Interviewer: The target is a fibronectin type-III domain-containing protein from Actinomycetota.

Target sequence: MSHAAAPGGSSCTTTGATGCTITGLVNGTTYTVTVTATNTVGTSAPSDPSNPVTPSAPSPGPQPSAKKVQKPRDVRGKPPVRIKVAGTTVLTGRNALTNADQRIRTGVQVRIKGTRAQGEVRYYRIIRGPKGKVSIRTYGRPGLKVILVQSAPATDAYKPYRLRTVYVNGAKR

Starting nanobody, numbered sequentially: QVQLVESGGGLVQAGGSLRLSCAASGFTVSDFYMYWYRQAPGKEREWVAAIDSDDGKTEYADSVKGRFTISRDNAKNTVYLQMNSLKPEDTAVYYCYVNIDGKYWGQGTQVTVSA

Modelled complex:
């Protein structure tokens, strides 16, 4: 049994099955389908044409919208250019929430070449204040590398927020 | 939230090798300097190795240089410690560590090196 689509000559054939899938059809083109059966005597006349069909790409399910950019809701002040060799430097002012109402996590690490532990005792102290304020106190050692990472998780509507900043105290420019 | 889970410890003969794993969640391991520490019985916890977040540069305690290698797999969000040429003195509980918005330690994994 053969199923032929017009126009274009695409077809499929079965033996004993009640139907088959015609491939090679062009989306946006309207087709009708006819059926013939062949035995040892000959081929039947084509059936009446089917109702017209116009193949289309499957309708997309709900398309995921591109997620929005997540950013701090209330940016206050400029980030510092450098960290004092001795003294207190504010690394972030108030910066508690994003525009997606996500709490901003502020991670701070300090590296000194060849260090064993990242304790606060000798060369620096991290000071965490309310509402996301973070400061660093330094005690006269130049060349501290300070890694600041601010982040918030993705939501259904927003991409994750991430900002990584590296400072070296006492460095020129 | 932030969680670190070590695995891969066990009993091994001197001269043998082990690879420790630290699976991290709640943060991205490539954003931060990541550490291995260890604590032998009756001793204070001591630093073993670190891997830099920037270029992946590694640092080691003198007692393990040339024998241990820290690495990470960012796709798995996991840090490793390859320990070769193990000595009885390496017997300890090994901990993964990060300090970001607080100090976070894993539960530890026991490494025992028999003579």
């Amino acid at each position: 049994m053969s199923h032929a689509a017009a126009p274009g000559g695409s077809s499929c054939t079965t033996t004993g099955a009640t139907g088959c899938t015609i491939t090679g059809l062009v989306n946006g083109t309207t087709y009708t389908v006819t059926v013939t059966a062949t035995n040892t005597v000959g081929t039947s006349a084509p059936s009446d044409p089917s109702n017209p069909v116009t193949p289309s790409a499957p309708s997309p399910g709900p398309q995921p919208s591109a997620k929005k950019v997540q950013k701090p809701r209330d940016v206050r002040g400029k980030p510092p250019v450098r960290i004092k060799v001795a003294g207190t430097t504010v690394l972030t002012g108030r910066n508690a929430l994003t525009n997606a109402d996500q709490r901003i996590r502020t991670g701070v690490q300090v590296r000194i070449k060849g260090t064993r532990a990242q304790g606060e005792v000798r060369y620096y102290r991290i000071i965490r204040g309310p509402k996301g304020k973070v400061s660093i106190r330094t005690y006269g050692r130049p060349g501290l590398k300070v890694i600041l990472v601010q982040s918030a998780p993705a939501t259904d509507a927003y991409k994750p927020y991430r900002l990584r900043t590296v400072y070296v105290n006492g460095a020129k420019r | 939230q932030v969680q670190l889970v070590e695995s891969g410890g066990g009993l091994v003969q001197a001269g043998g090798s082990l690879r420790l794993s630290c699976a991290a969640s709640g943060f991205t391991v490539s954003d931060f300097y990541m550490y291995w520490y260890r604590q032998a019985p009756g001793k204070e916890r001591e630093w073993v190795a670190a891997i830099d977040s920037d270029d992946g540069k590694t640092e080691y305690a003198d007692s393990v240089k040339g024998r241990f290698t820290i690495s990470r797999d960012n796709a798995k969000n996991t840090v490793y410690l390859q320990m070769n040429s193990l000595k009885p003195e390496d017997t300890a509980v090994y901990y993964c560590y990060v300090n970001i918005d607080g100090k976070y330690w894993g539960q530890g994994t026991q490494v025992t090196v028999s003579a």

All structures and binding effects here come from computation, not measurement.

Does the binder gain or lose affinity with G26->A and G56->D?

Designer: It gains predicted affinity, and this mutant becomes the template. The contacts don't explain why. Position 26 in CDR1 gives up its backbone hydrogen bond to target R105, position 56 in CDR2 has no lasting contact before or after, and binder Y33 loses a hydrogen bond to target R111.

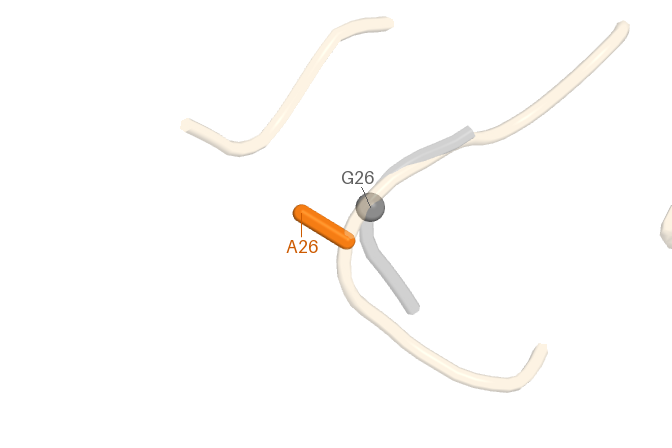
G26->A, with no target residue near enough to draw; close-ups show old side chains in gray, new ones in orange and target residues in blue. Each close-up shows one of several predicted models, with close polar atoms joined by dashes; a bond that most other predictions lack is treated as absent in the text.

Interviewer: Does binding rise after F32->R and Y33->W in CDR1?

Designer: No, predicted binding falls sharply, and the mutant cannot be placed reliably. In the template, F32 rests against target G107, Q109 and V149, and Y33 against Q109, R111 and I147. Arginine may suit that uncharged patch poorly, or tryptophan may be too bulky.

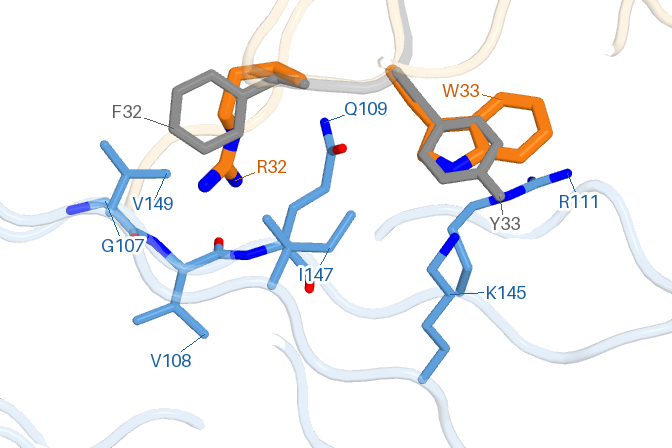
F32->R and Y33->W laid onto the template's pose, near target G107, Q109, R111 and V149.

Interviewer: Suppose we introduce D31->E in CDR1 and D54->S in CDR2. What happens?

Designer: Binding would probably weaken greatly; no dependable pose emerges. D31 forms a salt bridge with target R162, and D54 with target K145 and R164. Serine removes a charge, while glutamate keeps one but changes its reach. Either could matter.

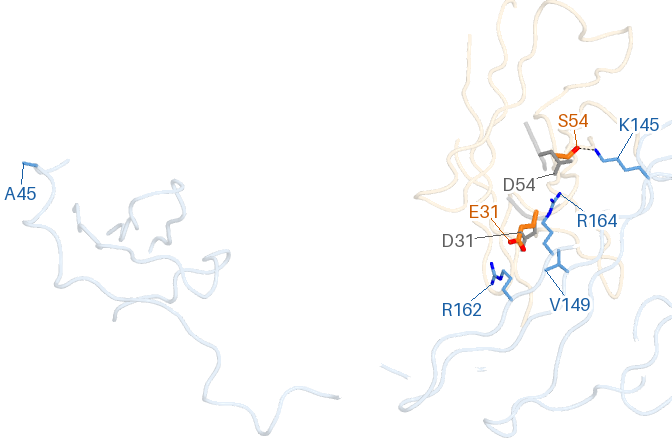
D31->E and D54->S near target K145, R162 and R164.

Interviewer: Do D31->W and D54->T gain or lose affinity?

Designer: They lose a great deal of predicted affinity, again without a trustworthy pose. Neither replacement is acidic, which plausibly leaves the target's basic patch short of partners.

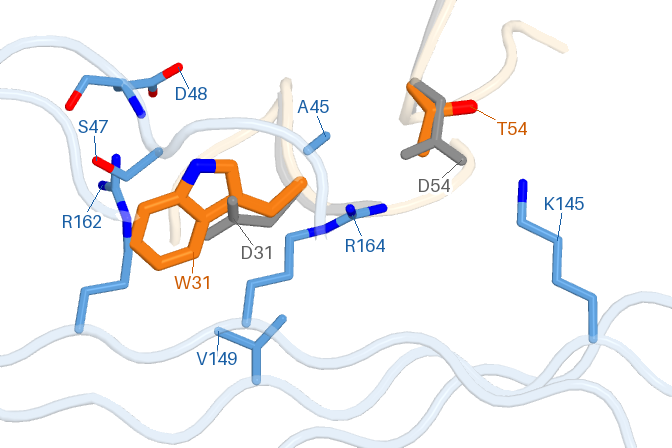
D31->W and D54->T laid onto the template's pose, near target K145, V149, R162 and R164.

Interviewer: Does binding rise with D52->E in CDR2, plus N99->Q and D101->R in CDR3?

Designer: No, computed binding drops steeply, and the placement is uncertain. In the template, D52 pairs with target K145, N99 contacts target Q118, and D101 pairs with target R105. Putting arginine opposite arginine is a likely culprit, though the two lengthened side chains may contribute.

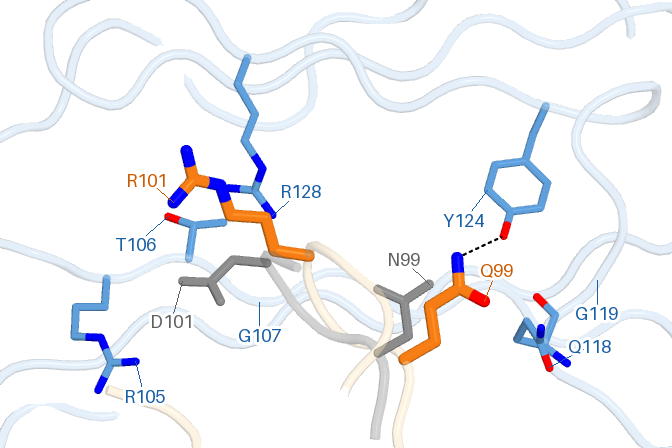
D101->R and N99->Q near target R105, Q118 and R128.

Interviewer: What would F32->T, Y35->F and N99->S do?

Designer: They would likely weaken binding severely, leaving no convincing pose. Threonine removes the ring lying against target G107, Q109 and V149. Phenylalanine at 35 in CDR1 lacks the hydroxyl for hydrogen bonding to target R111, and serine shortens the side chain beside target Q118. Their effects can't be separated.

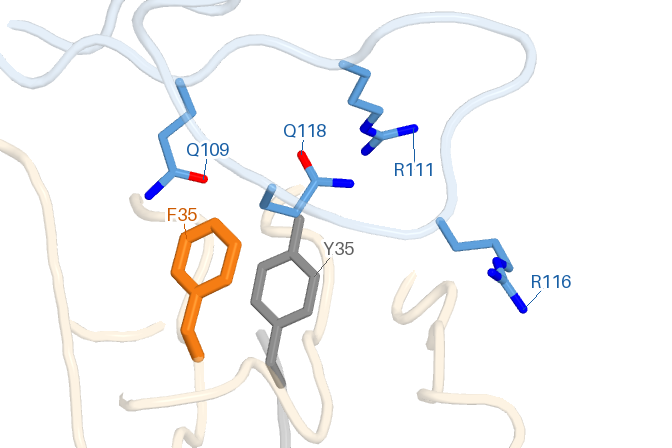
Y35->F near target Q109, R111, R116 and Q118.

Interviewer: Is affinity gained or lost with D31->F, Y33->E and, in CDR3, I100->V?

Designer: It is predicted to be lost, and the binder shifts. E33 gains a salt bridge to target R111, but F31 cannot keep the one to R162. Position 100 trades backbone hydrogen bonds with target V108 and R128 for one with G107, and binder F32 leaves target G107 and Q109. The new charge pairs apparently don't make up for the disruption.

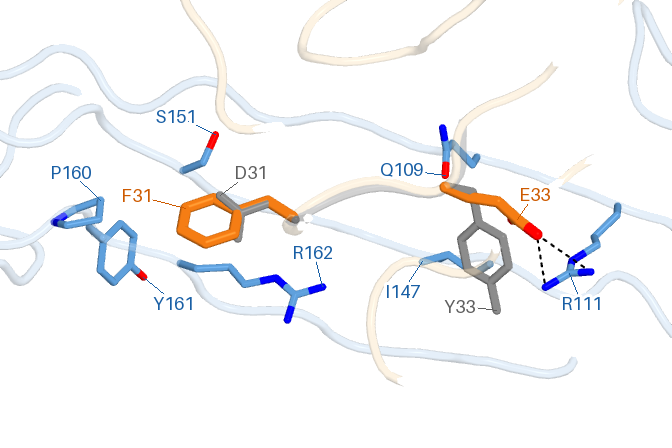
D31->F and Y33->E near target Q109, R111, P160 and R162, with the old binder laid onto the new pose.

Interviewer: Does binding rise after T28->V in CDR1 and I100->W?

Designer: No, predicted binding stays about flat, so the template stands. W100 lies against target R105, G107 and V149 and keeps the backbone bond to V108, though not to R128. V28 loses threonine's hydrogen bond to target R162. Gains and losses may cancel.

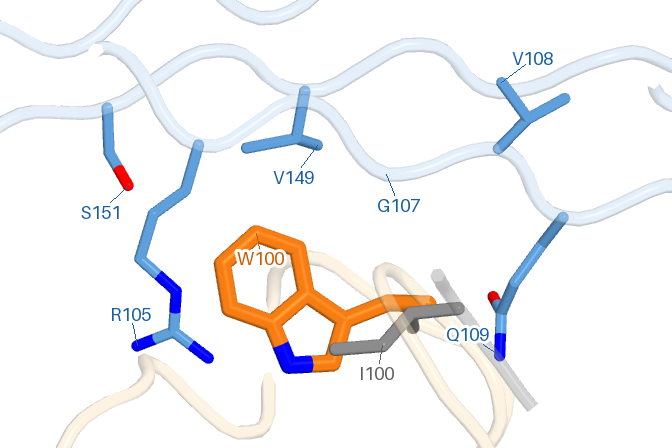
I100->W near target R105, G107, V108 and V149.

Interviewer: Suppose we make Y33->V, Y35->D and I100->F.

Designer: Binding would likely improve, and all three carry into the template. F100 adds contact with target R105 and G107 while keeping the backbone bonds to V108 and R128. Glycine has no side chain, so a ring may settle well there. V33 retains the backbone bond to target Q109 and contact with R111, while D35 has no stable partner in this model. No single mutation can take the credit.

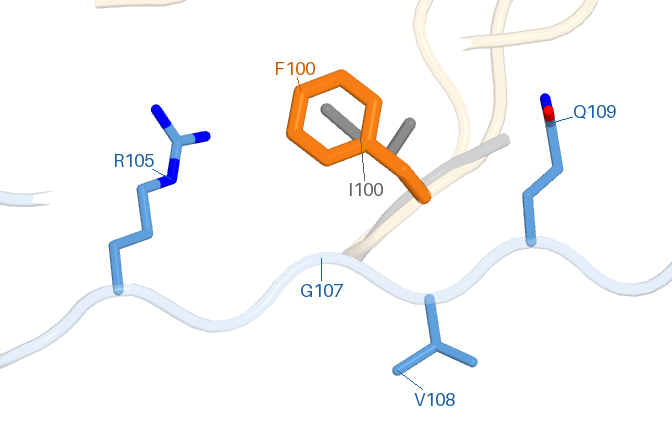
I100->F near target R105, G107, V108 and Q109.

Interviewer: Does the binder gain or lose affinity with F32->Y and, in CDR2, S53->R?

Designer: It gains predicted affinity, making this the template. Y32 covers the same target G107, Q109 and V149 as phenylalanine. R53 replaces a hydrogen bond to target R164 with direct packing, despite their like charges. Arginines can stack, and nearby binder aspartates may soften the repulsion, but the contacts give no clear explanation.

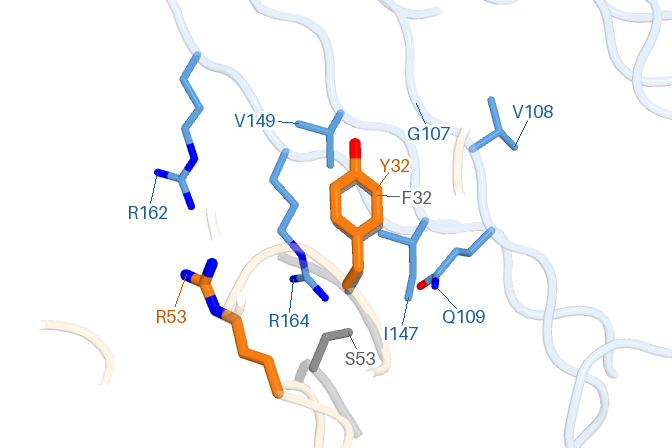
F32->Y and S53->R near target G107, Q109, V149 and R164.

Interviewer: Does binding rise with V33->F and N99->D?

Designer: No, it is predicted to fall a long way. Both positions keep their backbone bonds to target Q109, and F33 adds contact with Q109 and I147, so the contacts don't account for the loss. One possibility is a cost for partly burying the new charge at 99.

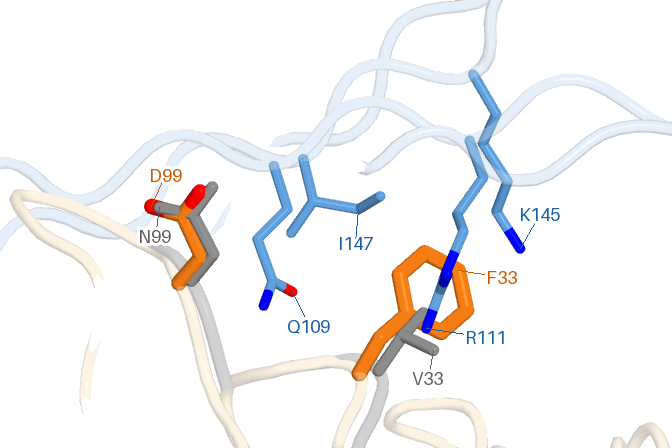
V33->F and N99->D near target Q109, R111 and I147.

Interviewer: What would follow from D35->H, R53->Y and D54->Y?

Designer: Binding would probably be far weaker, with no reliable placement. In the current template, D35 forms a salt bridge with target R111, and D54 with K145 and R164. Losing both acids is a plausible cause, alongside replacing R53 next to target R164.

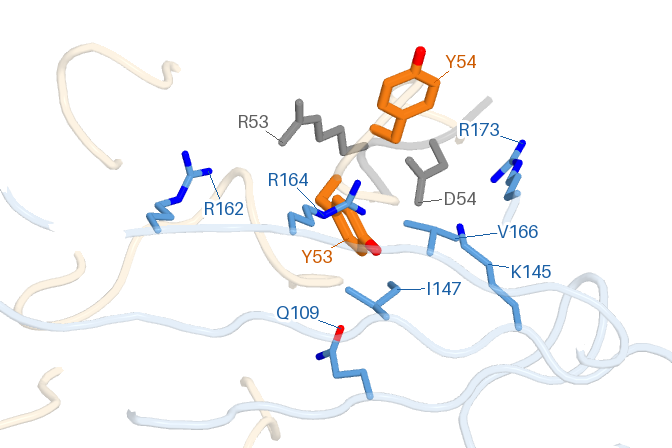
R53->Y and D54->Y laid onto the template's pose, near target K145, I147 and R164.

Interviewer: Do S30->W in CDR1 and E59->Y in CDR2 gain or lose affinity?

Designer: They lose heavily in the prediction, and the pose becomes uncertain. S30 only grazes target R164, and E59 the target loop at G114 and T115. Such light contacts explain little, though large rings might crowd these edges.

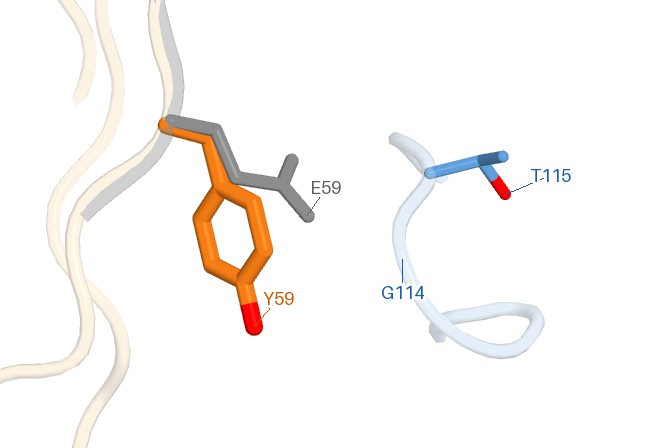
E59->Y laid onto the template's pose, near target G114 and T115.

Interviewer: Does binding rise after Y32->F and R53->F?

Designer: No, modelled binding falls markedly. F32 keeps the same contacts, while F53 leaves target R164 for K145, I147 and V166. Binder D31 swaps its backbone bond to target R164 for a salt bridge. Earlier templates accommodate F32, so position 53 seems the likelier cause.

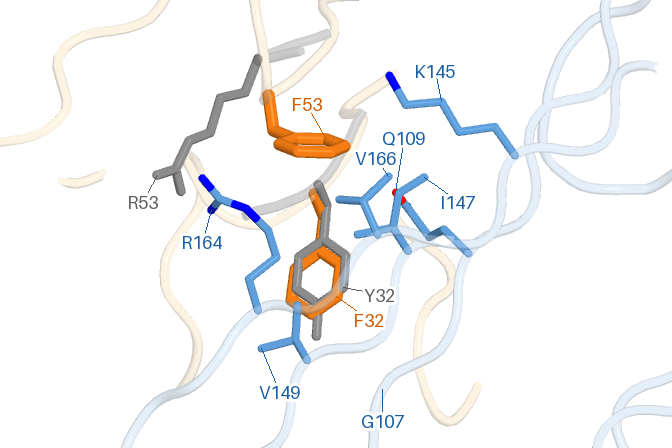
Y32->F and R53->F near target Q109, K145, I147, V149 and V166.

Interviewer: Suppose we introduce D55->E in CDR2 with N99->D.

Designer: Binding would probably weaken greatly. Position 55 has no lasting contact either way. D99 gives up the backbone bond to target Q109 and forms a salt bridge with R128. The binder shifts, with D31 losing target V149 and its backbone bond to R164, and Y32 losing G107. Both mutants containing N99->D fare badly, which casts suspicion on it without isolating it.

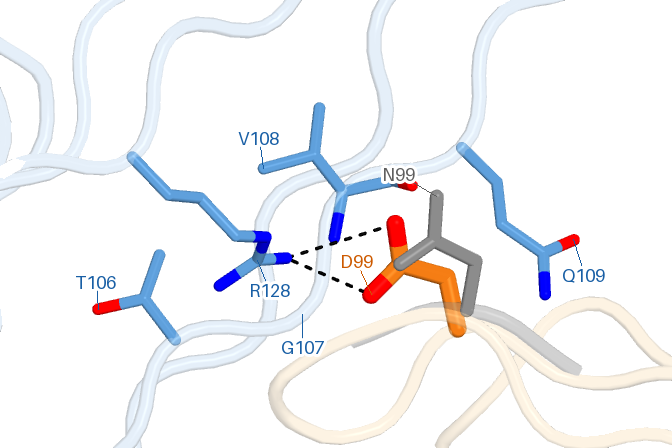
N99->D near target G107, V108, Q109 and R128, with the old binder laid onto the new pose.

Interviewer: Which design is best overall, and what does this target want?

Designer: The best carries G26->A, F32->Y, Y33->V, Y35->D, S53->R, G56->D and I100->F. Its predicted binding is far better than the starting nanobody's, with moderate confidence in the interface.

Final sequence: QVQLVESGGGLVQAGGSLRLSCAASAFTVSDYVMDWYRQAPGKEREWVAAIDRDDDKTEYADSVKGRFTISRDNAKNTVYLQMNSLKPEDTAVYYCYVNFDGKYWGQGTQVTVSA

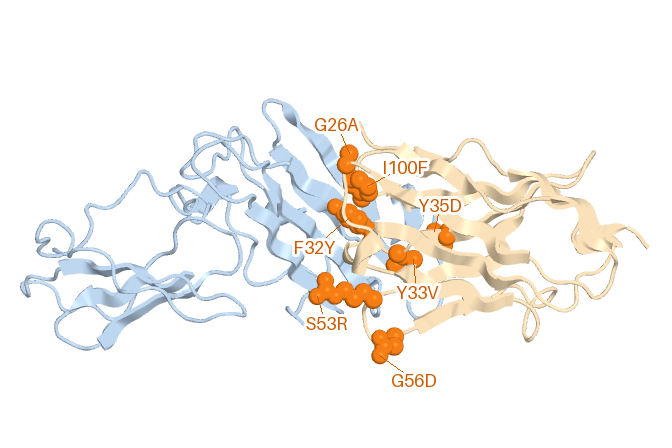
The final complex, with the target pale blue, the binder pale orange and side chains that differ from the start as orange spheres.

Designer: The predictions favor aspartates facing the target's basic residues: D31 with R162, D35 with R111, D52 with K145, D54 with K145 and R164, and D101 with R105. They also favor aromatic rings at binder 32 and 100 over the target strand around G107, and backbone hydrogen bonds from V33 and N99 to target Q109 and from F100 to target V108 and R128. Binder R53 is accommodated beside target R164, and framework W47 rests against target R116.

Mutations always come in combination here, so the warnings are tentative. The predictions argue against replacing the aspartates at 31, 52, 54 and 101, losing the ring at 32, changing N99, or putting rings at 30, 53 and 59. An added salt bridge seems a poor trade when it comes with a shifted pose and lost backbone bonds.